Mutations in a minibinder against a Bacillales HTH HARE-type domain-containing protein

The target is an HTH HARE-type domain-containing protein from Bacillales.

Target sequence: MQEEFKLNEQTLKFIIDFERGVESGKCFTIQELVDIFKTSHFHKAKFDTYKKTPNNSMWYAIRRSENWIKVKNGGTYMKK

Starting binder sequence: PTEEELDSSLSVLLSETLFENGPKAFLKVLEKVLKEYAKDEEELKMAIKVLEYVLESTIDYYAEEVSEKKAKKVMKKAKKIVKKFQ

Computed backbone of the complex, before any changes:
Amino acid sequence: MQEEFKLNEQTLKFIIDFERGVESGKCFTIQELVDIFKTSHFHKAKFDTYKKTPNNSMWYAIRRSENWIKVKNGGTYMKK
Amino acid sequence: PTEEELDSSLSVLLSETLFENGPKAFLKVLEKVLKEYAKDEEELKMAIKVLEYVLESTIDYYAEEVSEKKAKKVMKKAKKIVKKFQ
């Protein structure tokens, strides 16, 4: 519960930072964004011990940023 | 399939369905997925384990963004569906 909120905070911060450098029209899957997140300084080693993976958290981060558009079912999103 | 792979696929599928198509569609998709995994006892056990936290997270966001009342109703119905496969 508390652990989930820390992950949610970092994925949101990651997306807000990452999207600033993404050109409009470029597409990513949620898994691709998670893979990039895991290489970023927003990812913490303790998150690897959580039962919950970052895929759910990343999906909501994308939704909350409001700067992405779904282009296919299955989690492909385009930068506005 | 690994736990991480199921988490990834179920998180996206269920979140997209719930937020884009609503609670009735979400519950239909949840049951459809569980019926498919029920073809393999080990896959079903893993799916139920993963759904324990995926459902909570998905529906908690729905409560926050749409309606706490609707989220509580959807969660009760989702738990009843999962119990049918335990």

All structures and binding outcomes described here are computational predictions, and none is an experimental measurement.

The first variant changes Glu16 to Asp in helix 1 of the binder. The glutamate rests against target Trp59, forms a salt bridge with Lys70, and hydrogen bonds to Tyr77 and the backbone of Gly74 and Gly75. The variant is inferior by the score, so the starting design remains the running best. Its binding geometry is too uncertain to assign contacts. Aspartate keeps the charge but is one methylene shorter, which suggests that this polar network depends on reach.

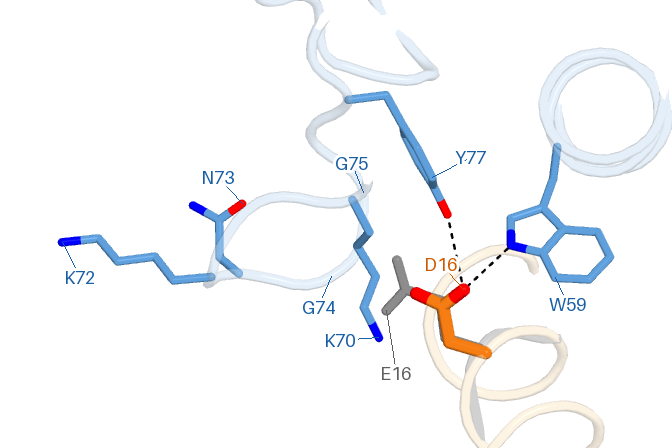
Binder Glu16 to Asp, with the old side chain in gray, the new one in orange, and target residues including Trp59, Lys70, Gly74, Gly75 and Tyr77 in blue. These views use one predicted model apiece and draw its polar contacts as dashes; the text counts only contacts that most of the models share.

Ala47 to Val alters a helix 3 residue that makes no persistent contact with the target. This variant is far superior by the score and becomes the running best. Valine also stays off the target, but binder Glu4 now lies against target Thr53, and binder Asp7 against target Lys52. The larger hydrophobic side chain may adjust the binder's internal packing and thereby the placement of helix 1, although the contacts do not establish this.

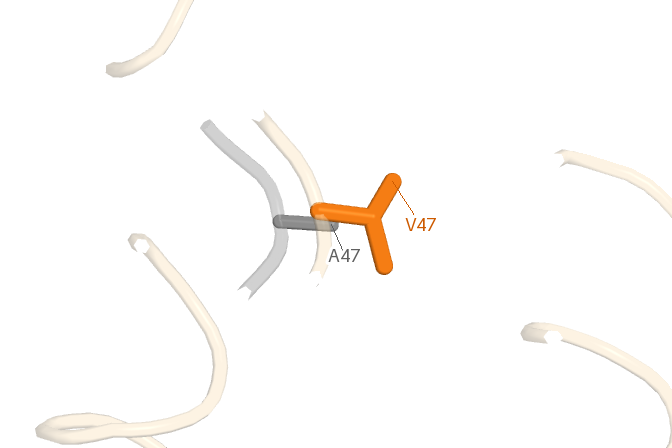
Binder Ala47 to Val, with no target residue close enough to be drawn.

Further along helix 3, Tyr61 to Asn replaces a ring that touches target Asn8, Asn56, Ser57 and Tyr60, with hydrogen bonds to Asn8 and the Ser57 backbone. By the score the variant is superior, and the mutation is carried forward with Val47. Asparagine hydrogen bonds to both target Asn8 and Asn56 while still touching Tyr60. Binder Phe19 gains contact with target Tyr60, although binder Glu4 and Asp7 lose their recently acquired packing. A compact amide probably suits this polar patch better than a bulky ring.

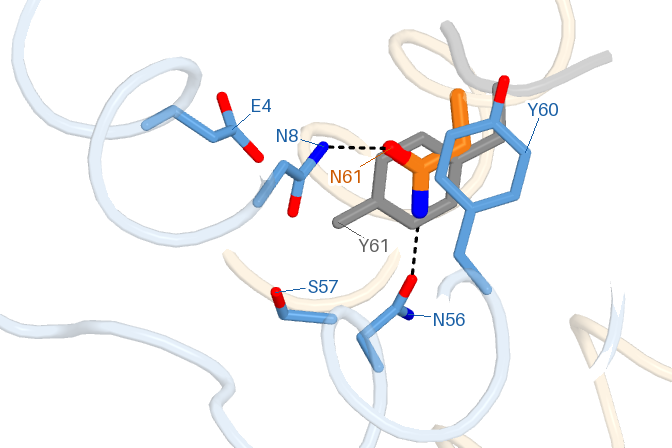
Binder Tyr61 to Asn beside target Glu4, Asn8, Asn56, Ser57 and Tyr60.

Ser15 to Arg changes a helix 1 residue that hydrogen bonds to target Asn56 and sits against Trp59. The result is far inferior by the score. Arginine keeps both partners and adds a hydrogen bond to target Asn55, but binder Ser8 loses its bonds to target Gln31 and Asn55, and binder Ser11 also parts from Asn55. The long side chain seems to fit only by displacing its neighbors.

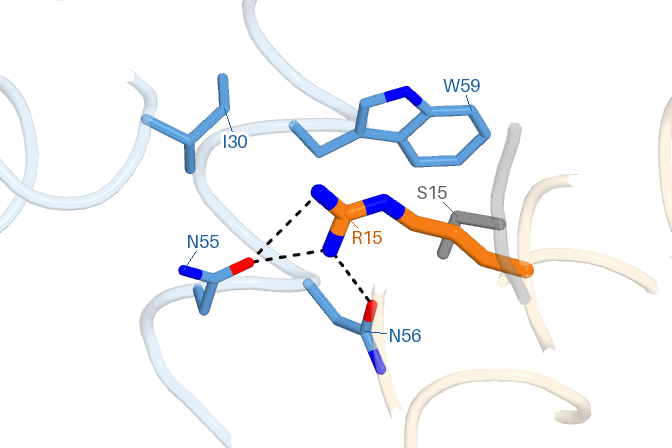
Binder Ser15 to Arg beside target Ile30, Asn55, Asn56 and Trp59.

In helix 4, Val74 to Ile enlarges a residue with no lasting target contact. The variant is level with the running best by the score and is not kept. Isoleucine likewise stays clear of the target, and the loss of contact between binder Tyr53 and target Thr53 has no evident cost.

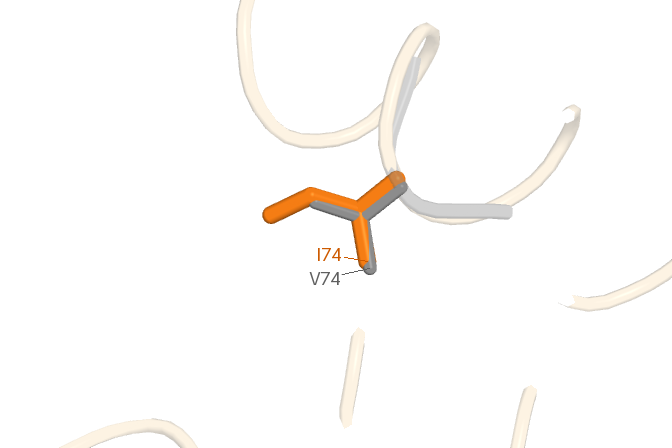
Binder Val74 to Ile, with no target residue nearby.

Phe19 to Asn removes a helix 1 aromatic ring that nestles among target Trp59, Tyr60 and Arg63. This variant proves far inferior by the score. Asparagine still touches both aromatic residues and hydrogen bonds to Tyr60, but it misses Arg63, and binder Glu64 loses its hold on target Tyr60. A small polar group is probably a poor substitute for the broad nonpolar face that covers this patch.

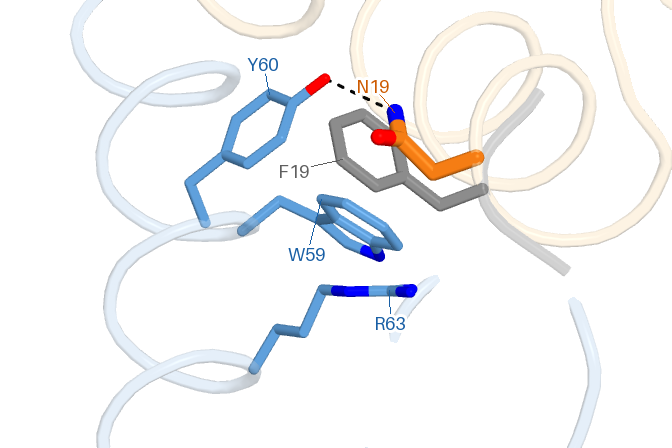
Binder Phe19 to Asn among target Trp59, Tyr60 and Arg63.

Lys69 to Glu reverses a charge in helix 4, at a position that does not engage the target. The score is essentially unchanged, and the running best stands. Glutamate finds no target partner either, which may explain the indifference, although binder Glu16 gains a hydrogen bond to the backbone of target Gly74.

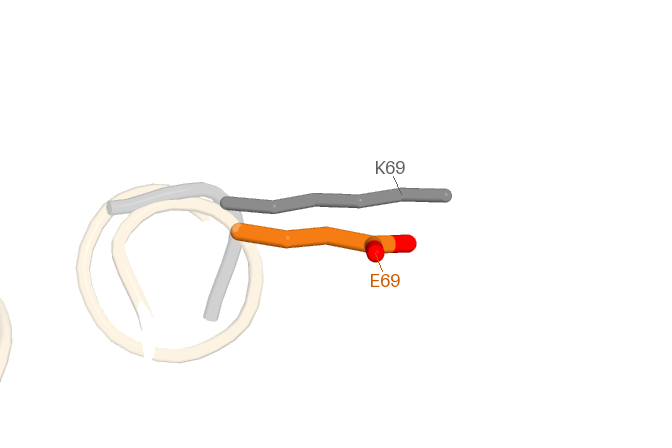
Binder Lys69 to Glu, with no target residue in view.

Val54 to Glu introduces a charge at a helix 3 position that only grazes target Thr53 and Asn56. The variant is neither superior nor inferior by the score, and valine is retained. Glutamate lies against target Thr53 and hydrogen bonds to it, while binder Ser57 loses its bonds to target Glu4 and Thr53. The gains and losses may roughly cancel.

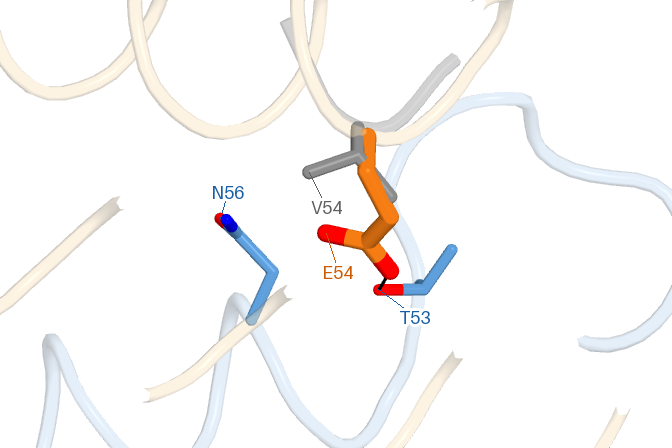
Binder Val54 to Glu beside target Thr53 and Asn56.

The next variant combines Ser8 to Asn in helix 1 with Ile48 to Val in helix 3. The serine hydrogen bonds to target Gln31 and Asn55, whereas the isoleucine has no regular target partner. Together the mutations leave the score about where it stands, and neither is kept. The new asparagine touches and hydrogen bonds to target Asn55 but gives up Gln31, and binder Val48 stays off the interface. Preserving the Asn55 bond may be sufficient, though the two effects cannot be separated.

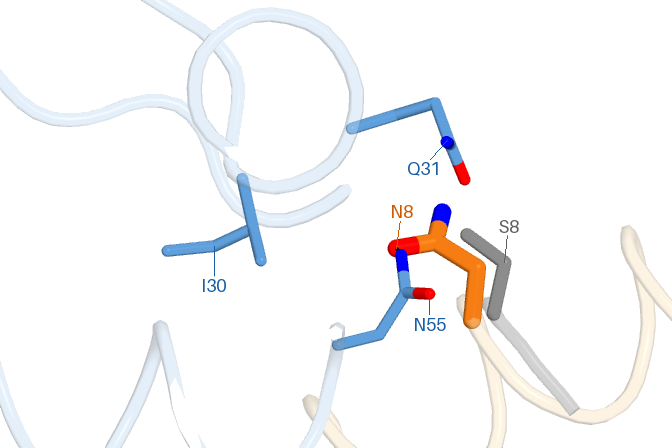
Binder Ser8 to Asn near target Ile30, Gln31 and Asn55.

Val12 to Tyr changes a helix 1 residue seated against target Ile30 and Gly74. By the score, this variant is far inferior. Tyrosine lies on target Gly74 and Gly75 and leaves Ile30, while binder Glu16 loses its contact with target Trp59 and its hydrogen bond to Tyr77. The ring is probably too large for the space that valine fills and disturbs the adjacent glutamate network.

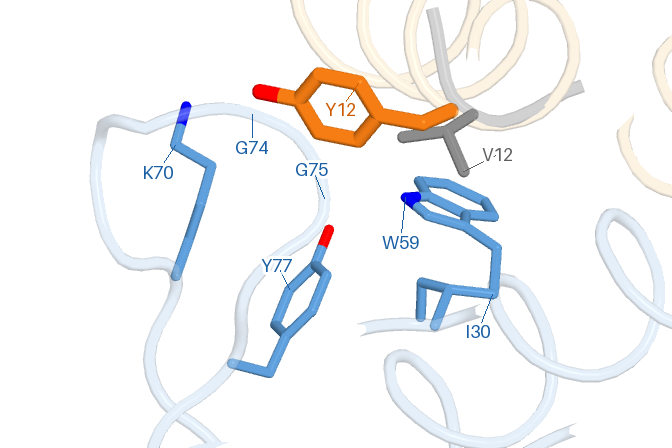
Binder Val12 to Tyr with target Ile30, Trp59, Lys70, Gly74, Gly75 and Tyr77.

Val54 to Leu places a larger hydrophobic residue where valine lightly brushes target Thr53 and Asn56. The variant is comparable to the running best by the score and is not adopted. Leucine makes only glancing contact with target Asn56. Since glutamate is also tolerated, this position appears to contribute little to predicted binding.

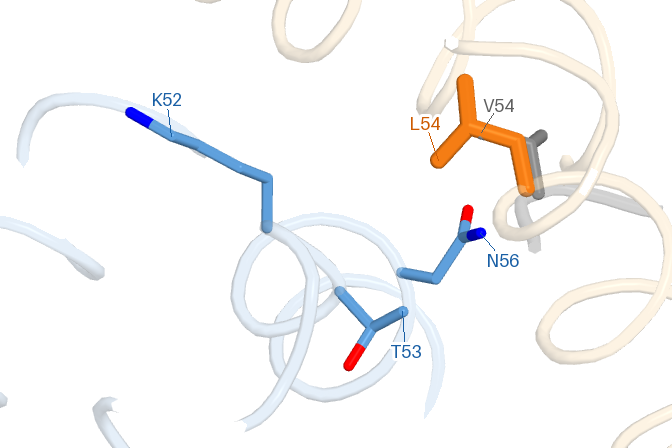
Binder Val54 to Leu near target Lys52, Thr53 and Asn56.

Phe19 to Tyr adds a hydroxyl to the ring that meets target Trp59, Tyr60 and Arg63. The variant is far inferior by the score. Tyrosine retains Trp59 and Arg63 but loses Tyr60, perhaps because the ring shifts to accommodate the hydroxyl. Taken with the asparagine result, this suggests that the site needs a nonpolar group of closely matched shape, and that aromatic character alone is insufficient.

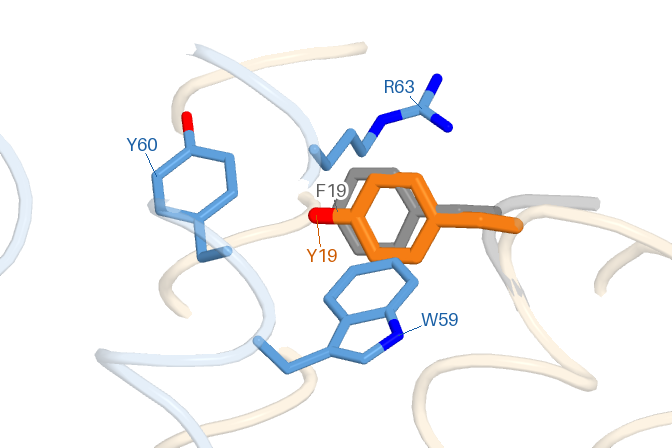
Binder Phe19 to Tyr among target Trp59, Tyr60 and Arg63.

In helix 3 of the binder, Ser57 to Gly removes a side chain that hydrogen bonds to target Glu4 and Thr53 and touches Asn56. The score shows no clear difference, and serine stays. Glycine only skims target Asn56, while binder Asp7 gains a hydrogen bond to target Thr53. The serine's bonds appear dispensable, possibly because water or other residues can replace them.

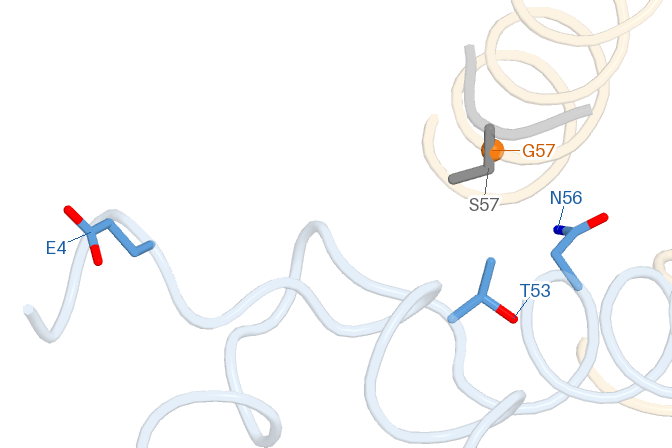
Binder Ser57 to Gly near target Glu4, Thr53 and Asn56.

Another variant pairs binder Asp7 to Asn with Ser57 to Arg. The aspartate, in helix 1, rests on target Thr53, and the serine contacts target Glu4, Thr53 and Asn56. The pair is on a par with the running best by the score and is not carried forward. Binder Asn7 keeps the Thr53 contact and adds a hydrogen bond to it, while Arg57 lies along target Glu4 and Asn56 and bonds to target Asn8. Alongside the glycine result, this suggests that binder position 57 is permissive, although the paired mutations could offset each other.

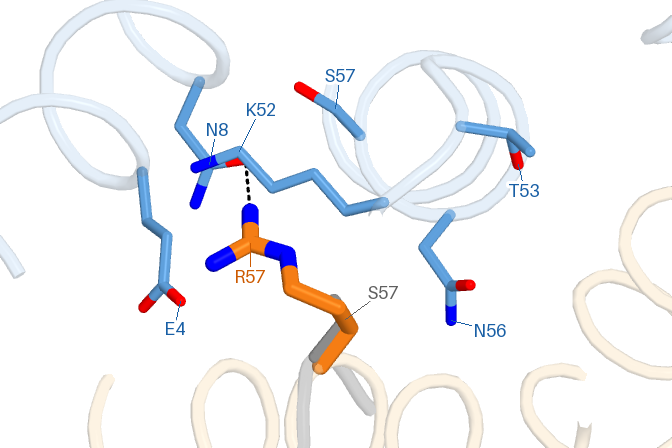
Binder Ser57 to Arg with target residues including Glu4, Asn8, Thr53 and Asn56.

Thr58 to His replaces a helix 3 residue that hydrogen bonds to target Asn56. The outcome is far inferior by the score. Histidine also bonds to Asn56 and presses against it, but the surrounding bonds rearrange: binder Ser11 and the backbone of Val54 gain bonds to that asparagine, and binder Asn61 loses its own. The imidazole ring may crowd a site better served by a small hydroxyl-bearing residue.

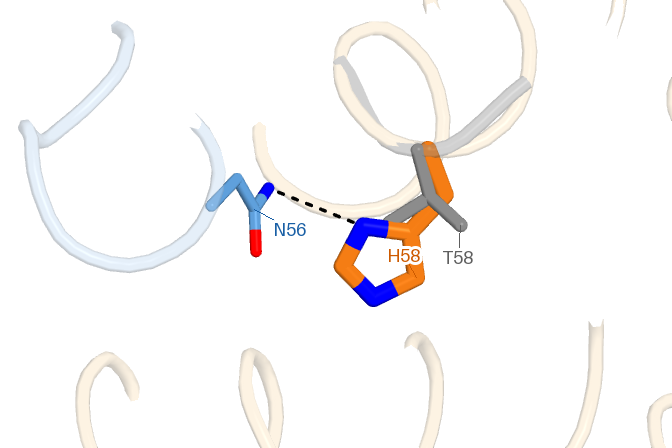
Binder Thr58 to His beside target Asn56.

Asn21 to Asp adds a negative charge in helix 1 at a position without sustained target contact. The variant is about equal by the score, leaving the running best in place. Aspartate makes no lasting contact either, and the rest of the interface is unaltered.

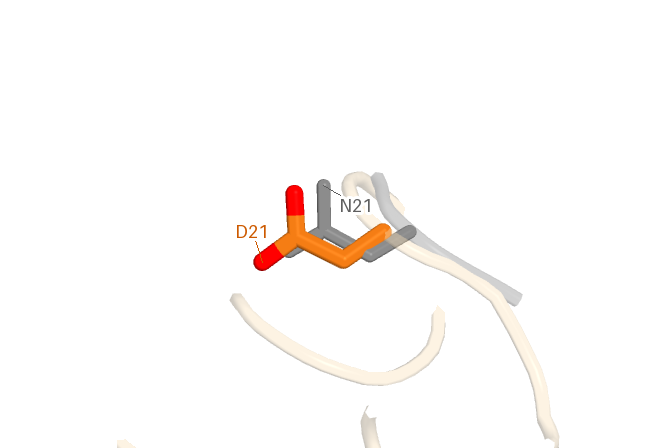
Binder Asn21 to Asp, with no target residue close enough to show.

Pro1 to Gln, at the binder's amino terminus, is combined with Glu43 to Arg in helix 3. Neither original residue consistently touches the target. This variant is superior by the score and becomes the running best. The new residues also remain off the interface, but binder Glu4 regains contact with target Thr53, and binder Asp7 hydrogen bonds to both its side chain and its backbone. Binder Tyr53 and Ser57 release that threonine. An indirect effect on the start of helix 1 is plausible, but neither mutation can be credited alone.

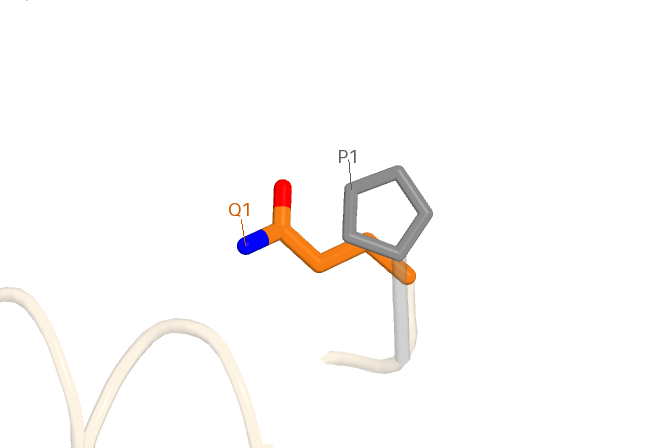
Binder Pro1 to Gln, with no target residue nearby.

Ser15 to Val exchanges the serine that bonds to target Asn56 and touches Trp59 for a branched nonpolar residue. Against the new running best, the variant is far inferior by the score. Valine touches both residues but loses the hydrogen bond, and binder Ser8 and Ser11 no longer pack against target Asn55. Arginine keeps that bond and also fares poorly, so small size probably matters here, and hydrogen bonding alone is not enough.

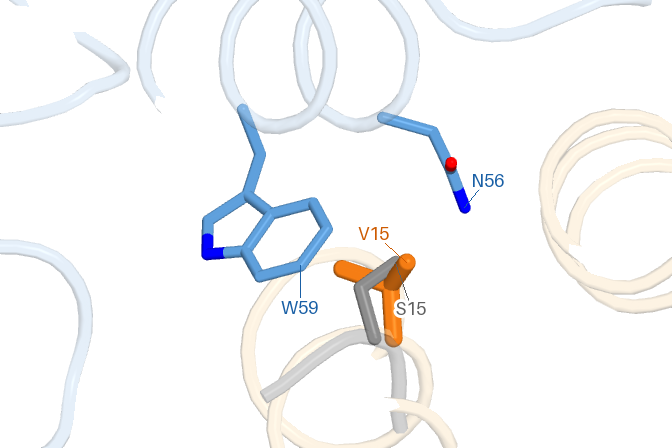
Binder Ser15 to Val beside target Asn56 and Trp59.

Asp7 to Glu lengthens the helix 1 residue that now rests on target Thr53 and bonds to its side chain and backbone. The variant is inferior by the score. Glutamate still touches Thr53 but loses the hydrogen bonds, and binder Phe19 loses contact with target Tyr60. The extra methylene probably carries the carboxylate out of position, whereas asparagine, tolerated in the earlier pair, matches the length of aspartate.

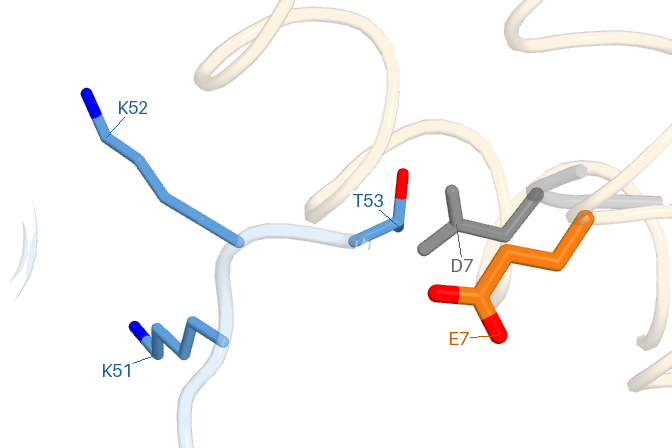
Binder Asp7 to Glu near target Lys51, Lys52 and Thr53.

The best design overall carries Pro1 to Gln, Glu43 to Arg, Ala47 to Val and Tyr61 to Asn. It is far superior to the starting design by the score, and its interface is predicted with confidence.

Final binder sequence: QTEEELDSSLSVLLSETLFENGPKAFLKVLEKVLKEYAKDEERLKMVIKVLEYVLESTIDNYAEEVSEKKAKKVMKKAKKIVKKFQ

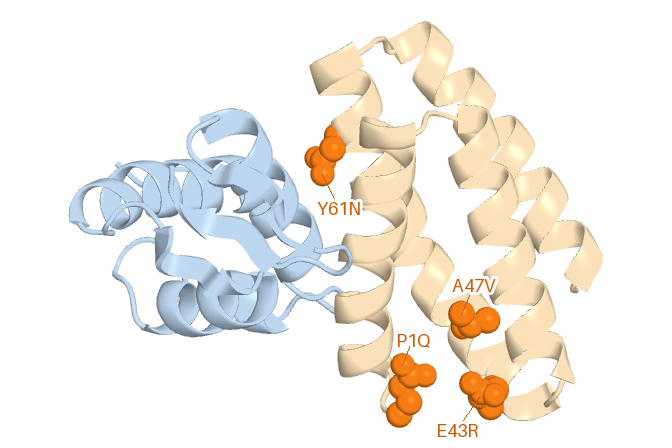
The final complex, with the target in pale blue, the binder in pale orange, and side chains that differ from the start as orange spheres.

The predictions favor a binder that meets this target with helices 1 and 3. On helix 1, they call for phenylalanine at position 19 against target Trp59, Tyr60 and Arg63, a compact hydrophobic residue at 12 against target Ile30 and Gly74, and a small serine at 15 beside target Asn56 and Trp59. The length of the acidic side chains matters: glutamate at 16 reaches target Tyr77 and the backbone of Gly74 and Gly75, while the shorter aspartate at 7 fits target Thr53. On helix 3, the compact polar residues Thr58 and Asn61 are favored around target Asn56. Binder Glu20, Glu64 and Glu65 form modelled salt bridges with target Lys70, Arg64 and Arg63, respectively, although no variant tests them.

The predictions disfavor added bulk at binder positions 12, 15 and 58, polar groups at 19, and exchanges between aspartate and glutamate at 7 and 16. Positions 54 and 57 accept varied side chains without clear benefit. Away from the interface, the predictions favor valine at 47 and the combination of Gln1 and Arg43, which probably act through the binder's own structure.